# Editing a minibinder against dTDP-4-dehydrorhamnose 3,5-epimerase

The starting design is a 65-residue minibinder set against dTDP-4-dehydrorhamnose 3,5-epimerase from Bacteroidota. All structures and outcomes here are model predictions, and experiments might show otherwise.

Target sequence: MEFVDLSLPGARLLTLPAFSDDRGTFVKTFNDTVFQEAGINFELKESYFSYSKADVIRGMHFQLPPHDHAKIVFCPKGAILDVIVDLRKASPDYGRFEAHILSETNRRAYYIPKGFAHGFKALEADAITYYLVSSGYHQASDAGIRWDSFGMDWGEVQEPIISARDQAFELFTDFQSPF

Starting binder: MIIFRIILEFGDLEFVIKKFAPSSISSNGGRNWRLVVKDKETKKILEMFFVKSLDDALRKLAEYI

Residues belong to the binder unless marked as the target's. On the binder's fourth strand, Met48 rests on target Leu81, Phe50 meets target Phe97, Ala99 and Met152, and Glu47 pairs with target Arg108. Ile45, in the preceding loop, touches target Ile101. Another loop brings Ile25 against target Ser149, Phe150, Phe172 and Thr173, and Asn28 against target Phe97. Phe20 and Arg34 both reach target Asp153.

Each variant is built from and compared with the best design so far, called the reference.

## Variant 1

Phe49, on the fourth strand, has no steady target contact. What is the expected effect of p.Phe49Tyr?

Result: Expected to leave binding about the same. Tyr49 also lacks a steady contact, so its hydroxyl seems to add little. Ile25 loses touch with target Thr173.

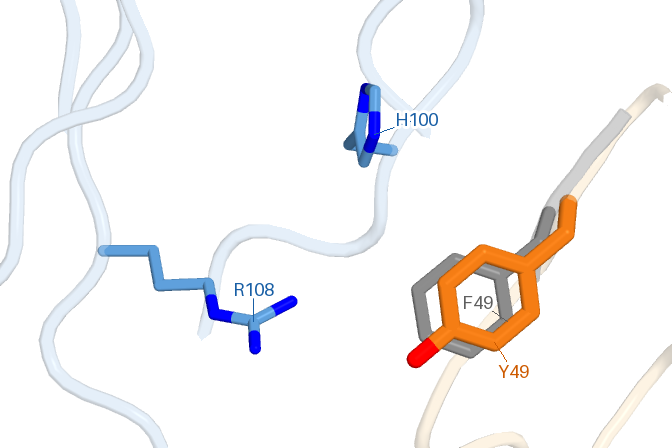
The edit p.Phe49Tyr near target His100 and Arg108, with the old side chain gray, the new one orange and target residues blue. In every panel, a dashed line is a polar contact in that particular model; some don't hold up in repeat predictions, and the text doesn't count them.

## Variant 2

Phe20 lies against target Asp153, Lys44 forms a salt bridge with target Glu124, and Met48 touches target Leu81. What's the verdict on p.Phe20Tyr, p.Lys44Trp and p.Met48Leu?

Result: Unfavourable, with weaker predicted binding. No reliable pose emerges. Tryptophan cannot form the lysine's salt bridge, but no single edit can be blamed.

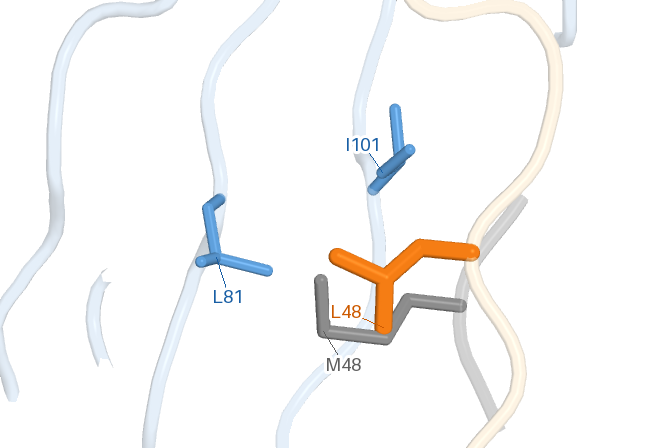
The edit p.Met48Leu beside target Leu81 and Ile101.

## Variant 3

Glu47 pairs with target Arg108. Does p.Glu47Asp increase binding, decrease it or leave it unchanged?

Result: Predicted to be essentially unchanged. Asp47 keeps the salt bridge, suggesting that a shorter acid suffices, and Asn28 gains contact with target Arg96.

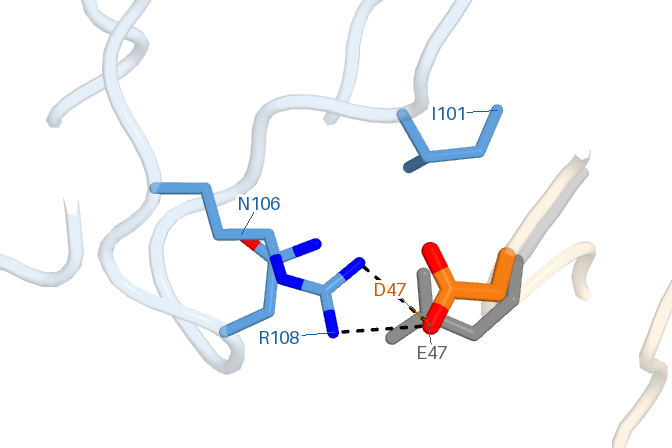
The edit p.Glu47Asp with target Ile101, Asn106 and Arg108.

## Variant 4

The loop residue Ile45 leans on target Ile101. What should we expect from p.Ile45Pro?

Result: Expected to enhance binding greatly, so this becomes the reference. Pro45 still meets target Ile101, and Phe49 now reaches target His100, although Lys44 loses its salt bridge. Proline restricts the backbone and may hold the neighbouring strand in a better position.

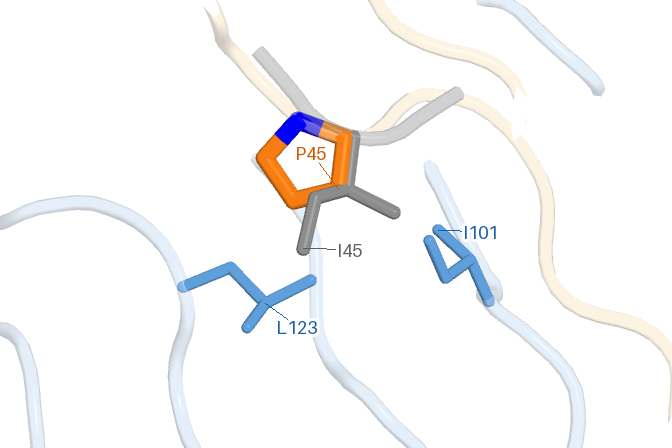
The edit p.Ile45Pro near target Ile101 and Leu123.

## Variant 5

Phe20 and Arg34 engage target Asp153, and Phe49 touches target His100. Glu47 now hydrogen-bonds to target Asn106 as well as pairing with target Arg108. How do p.Phe20Tyr, p.Arg34Tyr, p.Glu47Ser and p.Phe49Leu fare?

Result: Unfavourably, with far weaker modelled binding. The binder sits differently: Tyr20 meets target Gly151, Tyr34 target Phe97, Ser47 target His100 and Leu49 target Glu98. Losing the salt bridges at 34 and 47 may let it shift.

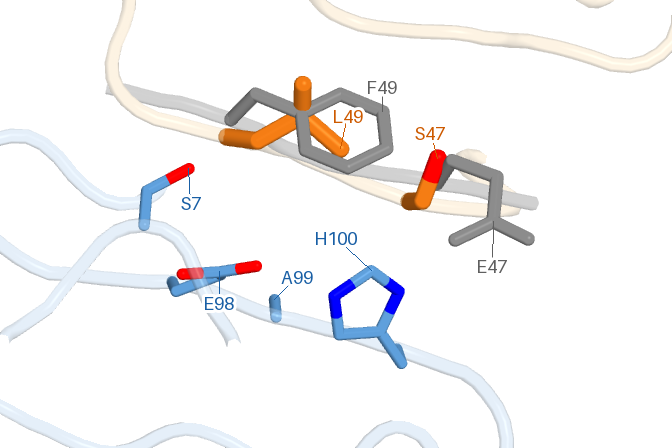
The edits p.Glu47Ser and p.Phe49Leu near target Glu98 and His100, with the old binder overlaid on the variant's pose.

## Variant 6

Ile2 has no steady contact, Ser26 grazes target Phe150, and Glu47 engages target Asn106 and Arg108. How would you classify p.Ile2Arg, p.Ser26Asn and p.Glu47Asp?

Result: Predicted binding is greatly decreased. Arg2 finds no partner, while Asn26 hydrogen-bonds to the backbone of target Gly95 and Phe150. Asp47 keeps the salt bridge but misses target Asn106. These contacts do not explain so large a drop.

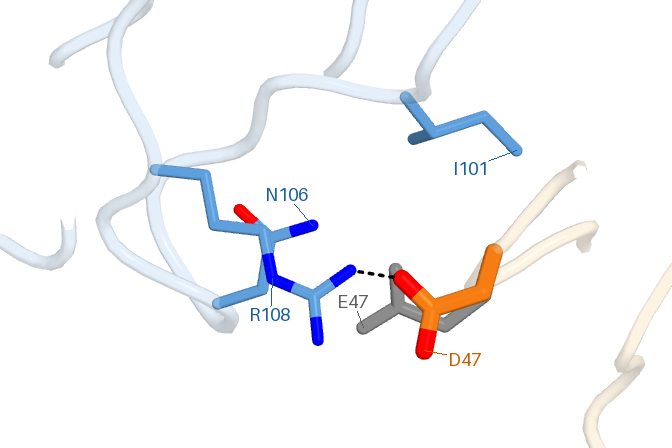
The edit p.Glu47Asp beside target Asn106 and Arg108.

## Variant 7

Ile25 has no steady contact in this reference, and Arg31 hydrogen-bonds to target Ser7. Glu47 engages target Asn106 and Arg108, while Phe50 covers target Phe97, Ala99 and Met152. What is expected of p.Ile25Ala, p.Arg31Lys, p.Glu47Trp and p.Phe50Met?

Result: Expected to diminish binding greatly. The placement becomes uncertain, plausibly because the acid and the aromatic ring disappear together.

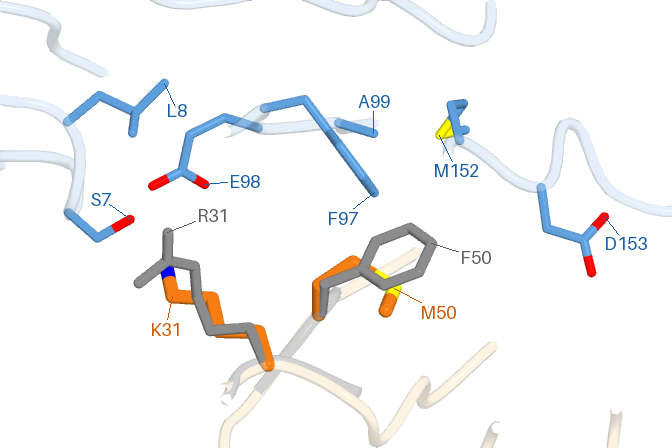
The edits p.Arg31Lys and p.Phe50Met near target Ser7, Phe97 and Met152, overlaid on the reference pose.

## Variant 8

Met48 nestles against target Leu81 and Ile101. What's the verdict on p.Met48Leu alone?

Result: Neutral, with predicted binding about the same. Leu48 keeps those neighbours and adds target Ala99. This nonpolar patch apparently accepts either side chain.

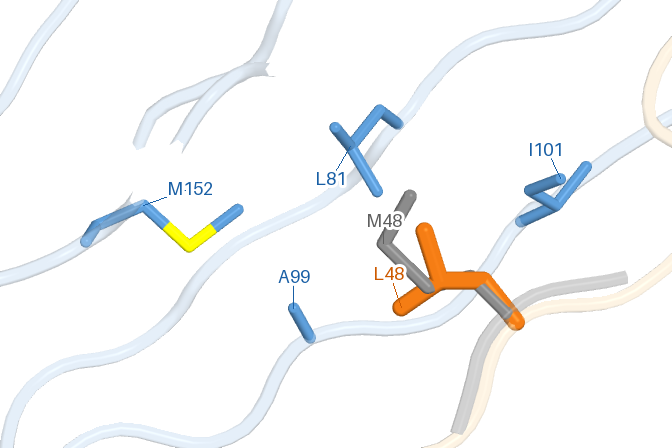
The edit p.Met48Leu among target Leu81, Ala99 and Ile101.

## Variant 9

Arg34 pairs with target Asp153, Phe49 touches target His100, and Phe50 covers target Phe97, Ala99 and Met152. Which way does binding go with p.Arg34Val, p.Phe49His and p.Phe50Glu?

Result: Sharply decreased in the prediction, with no dependable pose. Valine cannot pair with an acid, and glutamate probably suits the nonpolar patch poorly.

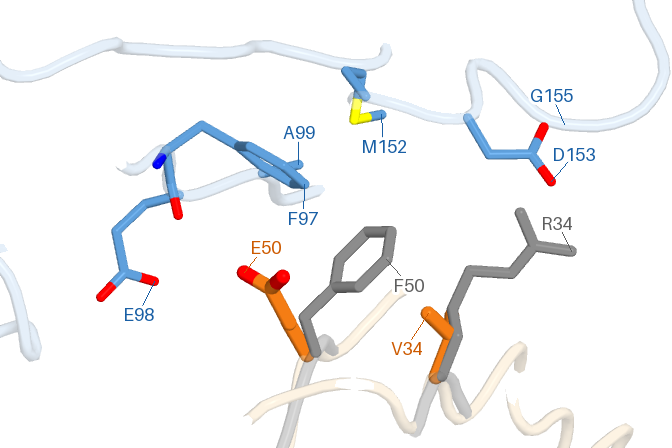
The edits p.Phe50Glu and p.Arg34Val near target Phe97, Met152 and Asp153, overlaid on the reference pose.

## Variant 10

Lys18, on the second strand, has no steady contact. Arg31 hydrogen-bonds to target Ser7, and Phe49 touches target His100. What is the expected effect of p.Lys18Glu, p.Arg31Tyr and p.Phe49Tyr?

Result: Expected to enhance binding, and all these edits enter the reference. Tyr31 lies against target Ser7 and Arg96, and Asn28 gains a backbone hydrogen bond to that arginine. Tyr49 stays on target His100, and Glu18 has no steady contact. Removing a positive charge near target Arg96 may help, though no edit is isolated.

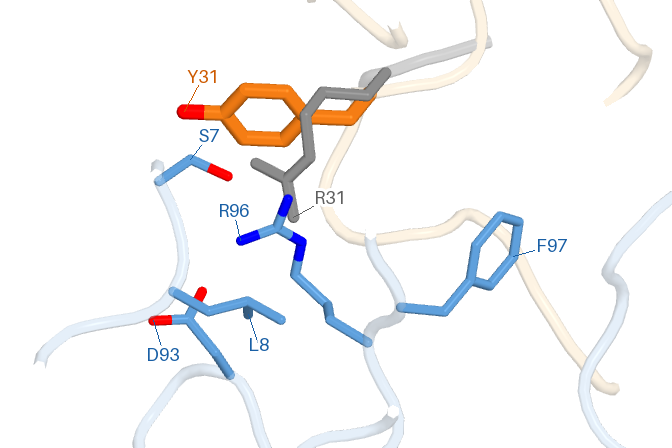
The edit p.Arg31Tyr near target Ser7, Arg96 and Phe97.

## Variant 11

Ile25 now touches target Ser149, Phe150 and Thr173, and Tyr31 target Ser7 and Arg96. Ser26 brushes target Phe150, and Leu46 brushes target Ile101 and Asn106. What's the verdict on p.Ile25Gly, p.Ser26Asp, p.Tyr31Glu and p.Leu46Phe?

Result: Unfavourable, with much weaker computed binding. Glu31 pairs with target Arg96, and Phe46 makes a backbone hydrogen bond to target Asn106, which Glu47 releases. Gly25 and Asp26 have no steady contacts, so lost packing may outweigh the new bonds.

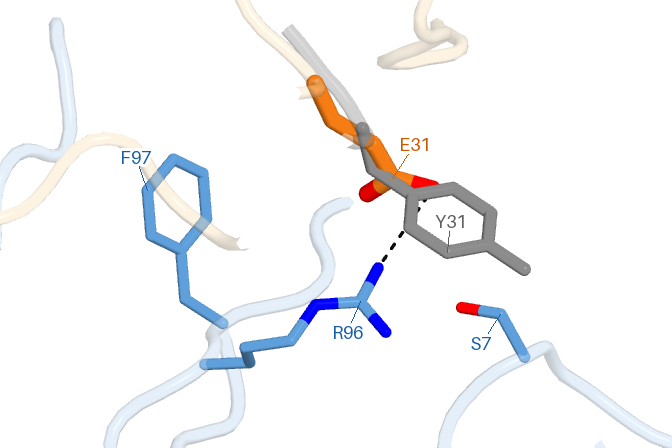
The edit p.Tyr31Glu near target Ser7, Arg96 and Phe97.

## Variant 12

Ile25 meets the target around Phe150, Met48 touches target Leu81 and Ile101, and Tyr49 rests on target His100. How would you classify p.Ile25Val, p.Met48Val and p.Tyr49Asp?

Result: Predicted binding is decreased. The valines keep most contacts, and Val48 has a backbone hydrogen bond to target His100. However, Asp49 only skims that histidine, and Glu47 loses target Asn106. Smaller side chains probably fill the interface less well.

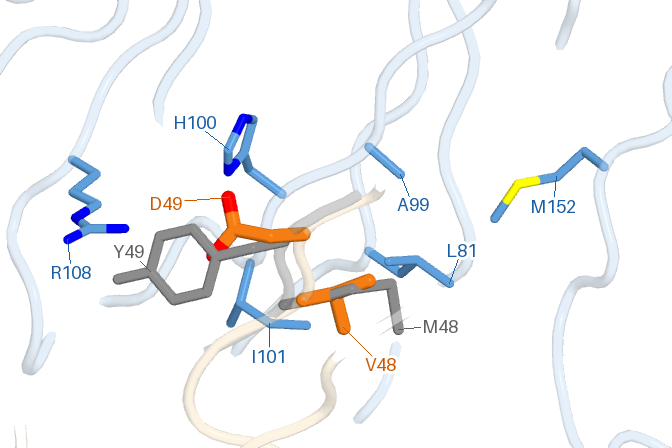
The edits p.Met48Val and p.Tyr49Asp near target Leu81, His100 and Ile101.

## Variant 13

Asn28 hydrogen-bonds with target Arg96 and Phe97, and Gly29 grazes that arginine. Arg34 grips target Asp153, and Tyr49 touches target His100. What should we expect from p.Asn28Arg, p.Gly29Asp, p.Arg34Lys and p.Tyr49Asp?

Result: Expected to diminish binding greatly, with no settled pose. Arg28 could repel target Arg96, and losing glycine could strain the loop, but the cause is unresolved.

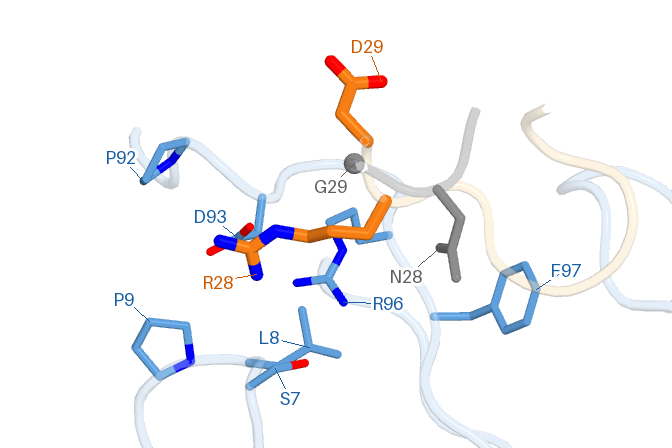
The edits p.Asn28Arg and p.Gly29Asp near target Arg96 and Phe97, overlaid on the reference pose.

## Variant 14

Ile25 and, faintly, Ser26 touch target Phe150. Arg34 pairs with target Asp153, and Glu47 with target Arg108. How do p.Ile25Asp, p.Ser26Tyr, p.Arg34Ser and p.Glu47Ile fare?

Result: Unfavourably, with far weaker predicted binding. The model cannot place the binder reliably, perhaps because the salt bridges go while a nonpolar contact turns acidic.

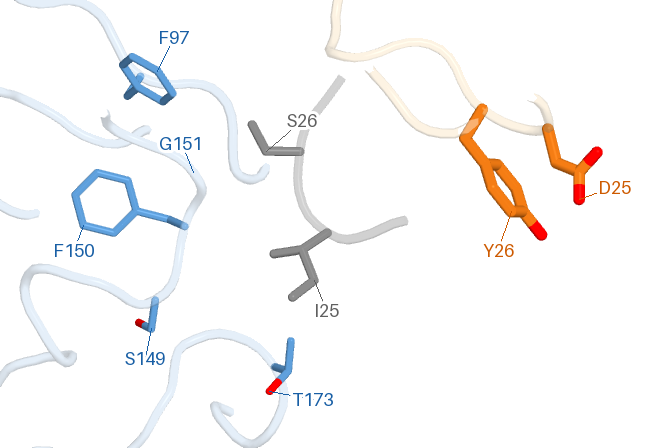
The edits p.Ser26Tyr and p.Ile25Asp near target Ser149, Phe150 and Thr173, overlaid on the reference pose.

## Variant 15

Lys44 lightly touches target Glu124, Glu47 engages target Asn106 and Arg108, and Tyr49 rests on target His100. Which way does binding go with p.Lys44Gln, p.Glu47Tyr and p.Tyr49Ala?

Result: Greatly decreased in the model. In a changed pose, Gln44 hydrogen-bonds to target Lys121, Tyr47 meets target His100 and Ala49 meets target Glu98. The resemblance to variant 5 suggests that positions 47 and 49 together align the strand.

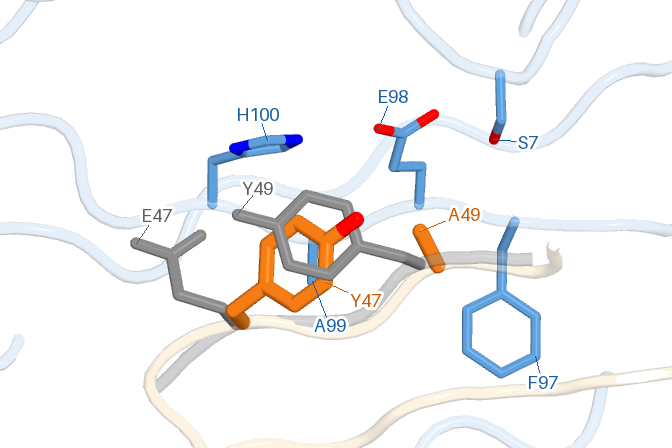
The edits p.Glu47Tyr and p.Tyr49Ala near target Glu98 and His100, with the old binder overlaid on the variant's pose.

## Variant 16

Ile7 and Phe10, on the first strand, have no steady contacts. Glu47 engages target Asn106 and Arg108, and Met48 touches target Leu81 and Ile101. What is expected of p.Ile7Thr, p.Phe10Tyr, p.Glu47Asp and p.Met48Leu?

Result: Expected to enhance binding, and all these edits enter the reference. Asp47 keeps the hydrogen bond and salt bridge, Leu48 adds target Ala99, and Thr7 and Tyr10 remain without steady contacts. The edits at 47 and 48 were each neutral on earlier references, so the gain may reflect their combination or indirect effects of the first strand.

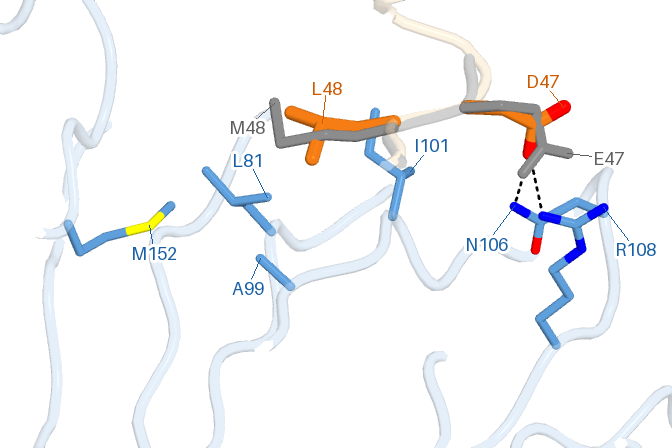
The edits p.Met48Leu and p.Glu47Asp near target Leu81, Ala99, Asn106 and Arg108.

## Variant 17

Ile25 and, faintly, Ser26 touch target Phe150. Asn28 bonds with target Arg96 and Phe97, and Leu48 meets target Leu81, Ala99 and Ile101. What's the verdict on p.Ile25Glu, p.Ser26Tyr, p.Asn28Ile and p.Leu48Trp?

Result: Unfavourable, with much weaker predicted binding and no trustworthy pose. Isoleucine's side chain cannot hydrogen-bond, and tryptophan may crowd the patch that leucine fills.

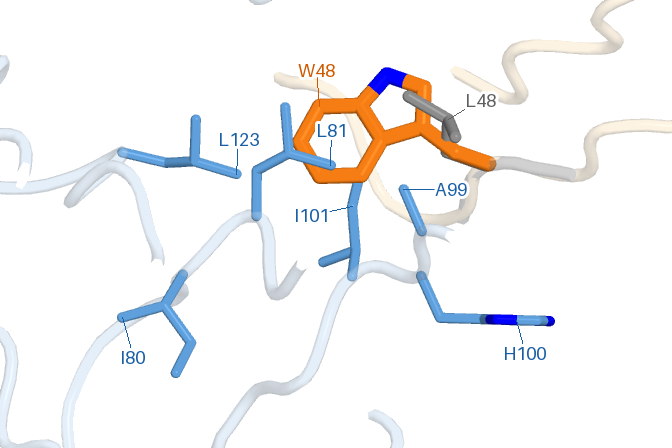
The edit p.Leu48Trp near target Leu81, Ala99 and Ile101, overlaid on the reference pose.

## Variant 18

Pro45 touches target Ile101, Asp47 engages target Asn106 and Arg108, and Leu48 fills the patch beside target Leu81. How would you classify p.Pro45Leu, p.Asp47Trp and p.Leu48Ser?

Result: Predicted binding is greatly decreased, and the pose is uncertain. The combined loss of backbone restraint, charge pairing and nonpolar packing is a likely cause.

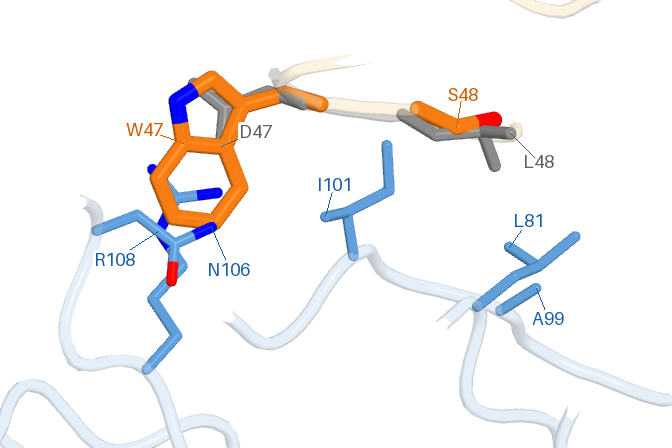
The edits p.Leu48Ser and p.Asp47Trp near target Leu81, Ile101 and Arg108, overlaid on the reference pose.

## What this target wants

Variant 16 is the best design, with a confidently modelled interface and far better predicted binding than the start. It carries p.Ile7Thr, p.Phe10Tyr, p.Lys18Glu, p.Arg31Tyr, p.Ile45Pro, p.Glu47Asp, p.Met48Leu and p.Phe49Tyr.

Final binder: MIIFRITLEYGDLEFVIEKFAPSSISSNGGYNWRLVVKDKETKKPLDLYFVKSLDDALRKLAEYI

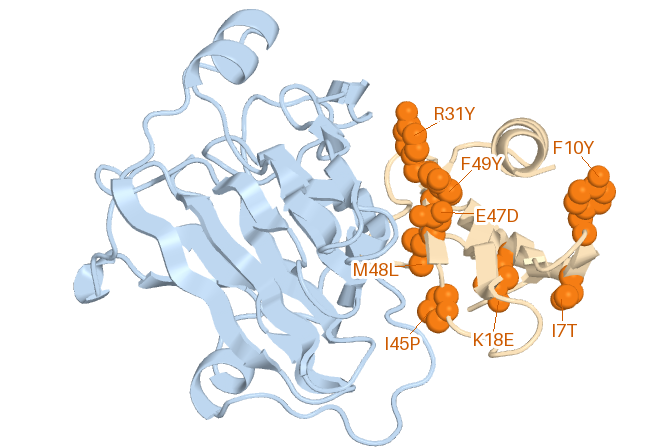
The final complex, with the target pale blue, the binder pale orange and side chains that differ from the start as orange spheres.

The predictions favor proline at 45, against target Ile101, the only edit shown to help by itself. Along the following strand they favor an acid at 47 for target Asn106 and Arg108, and leucine or methionine at 48 for target Leu81 and Ile101. Tyrosine or phenylalanine at 49 suits target His100, with the final tyrosine also hydrogen-bonding to target Arg108. Phenylalanine at 50 covers target Phe97, Ala99 and Met152.

Elsewhere they favor Ile25 on target Phe150, a small serine at 26, Asn28 bonding to the backbone of target Phe97, Tyr31 against target Arg96, and Phe20 and Arg34 at target Asp153.

They disfavor removing the acid at 47 or the arginine at 34, shrinking 25 or 49, making 48 polar or very bulky, and putting acids at 25, 49 or 50. These warnings come from combined edits, so each position's share is uncertain.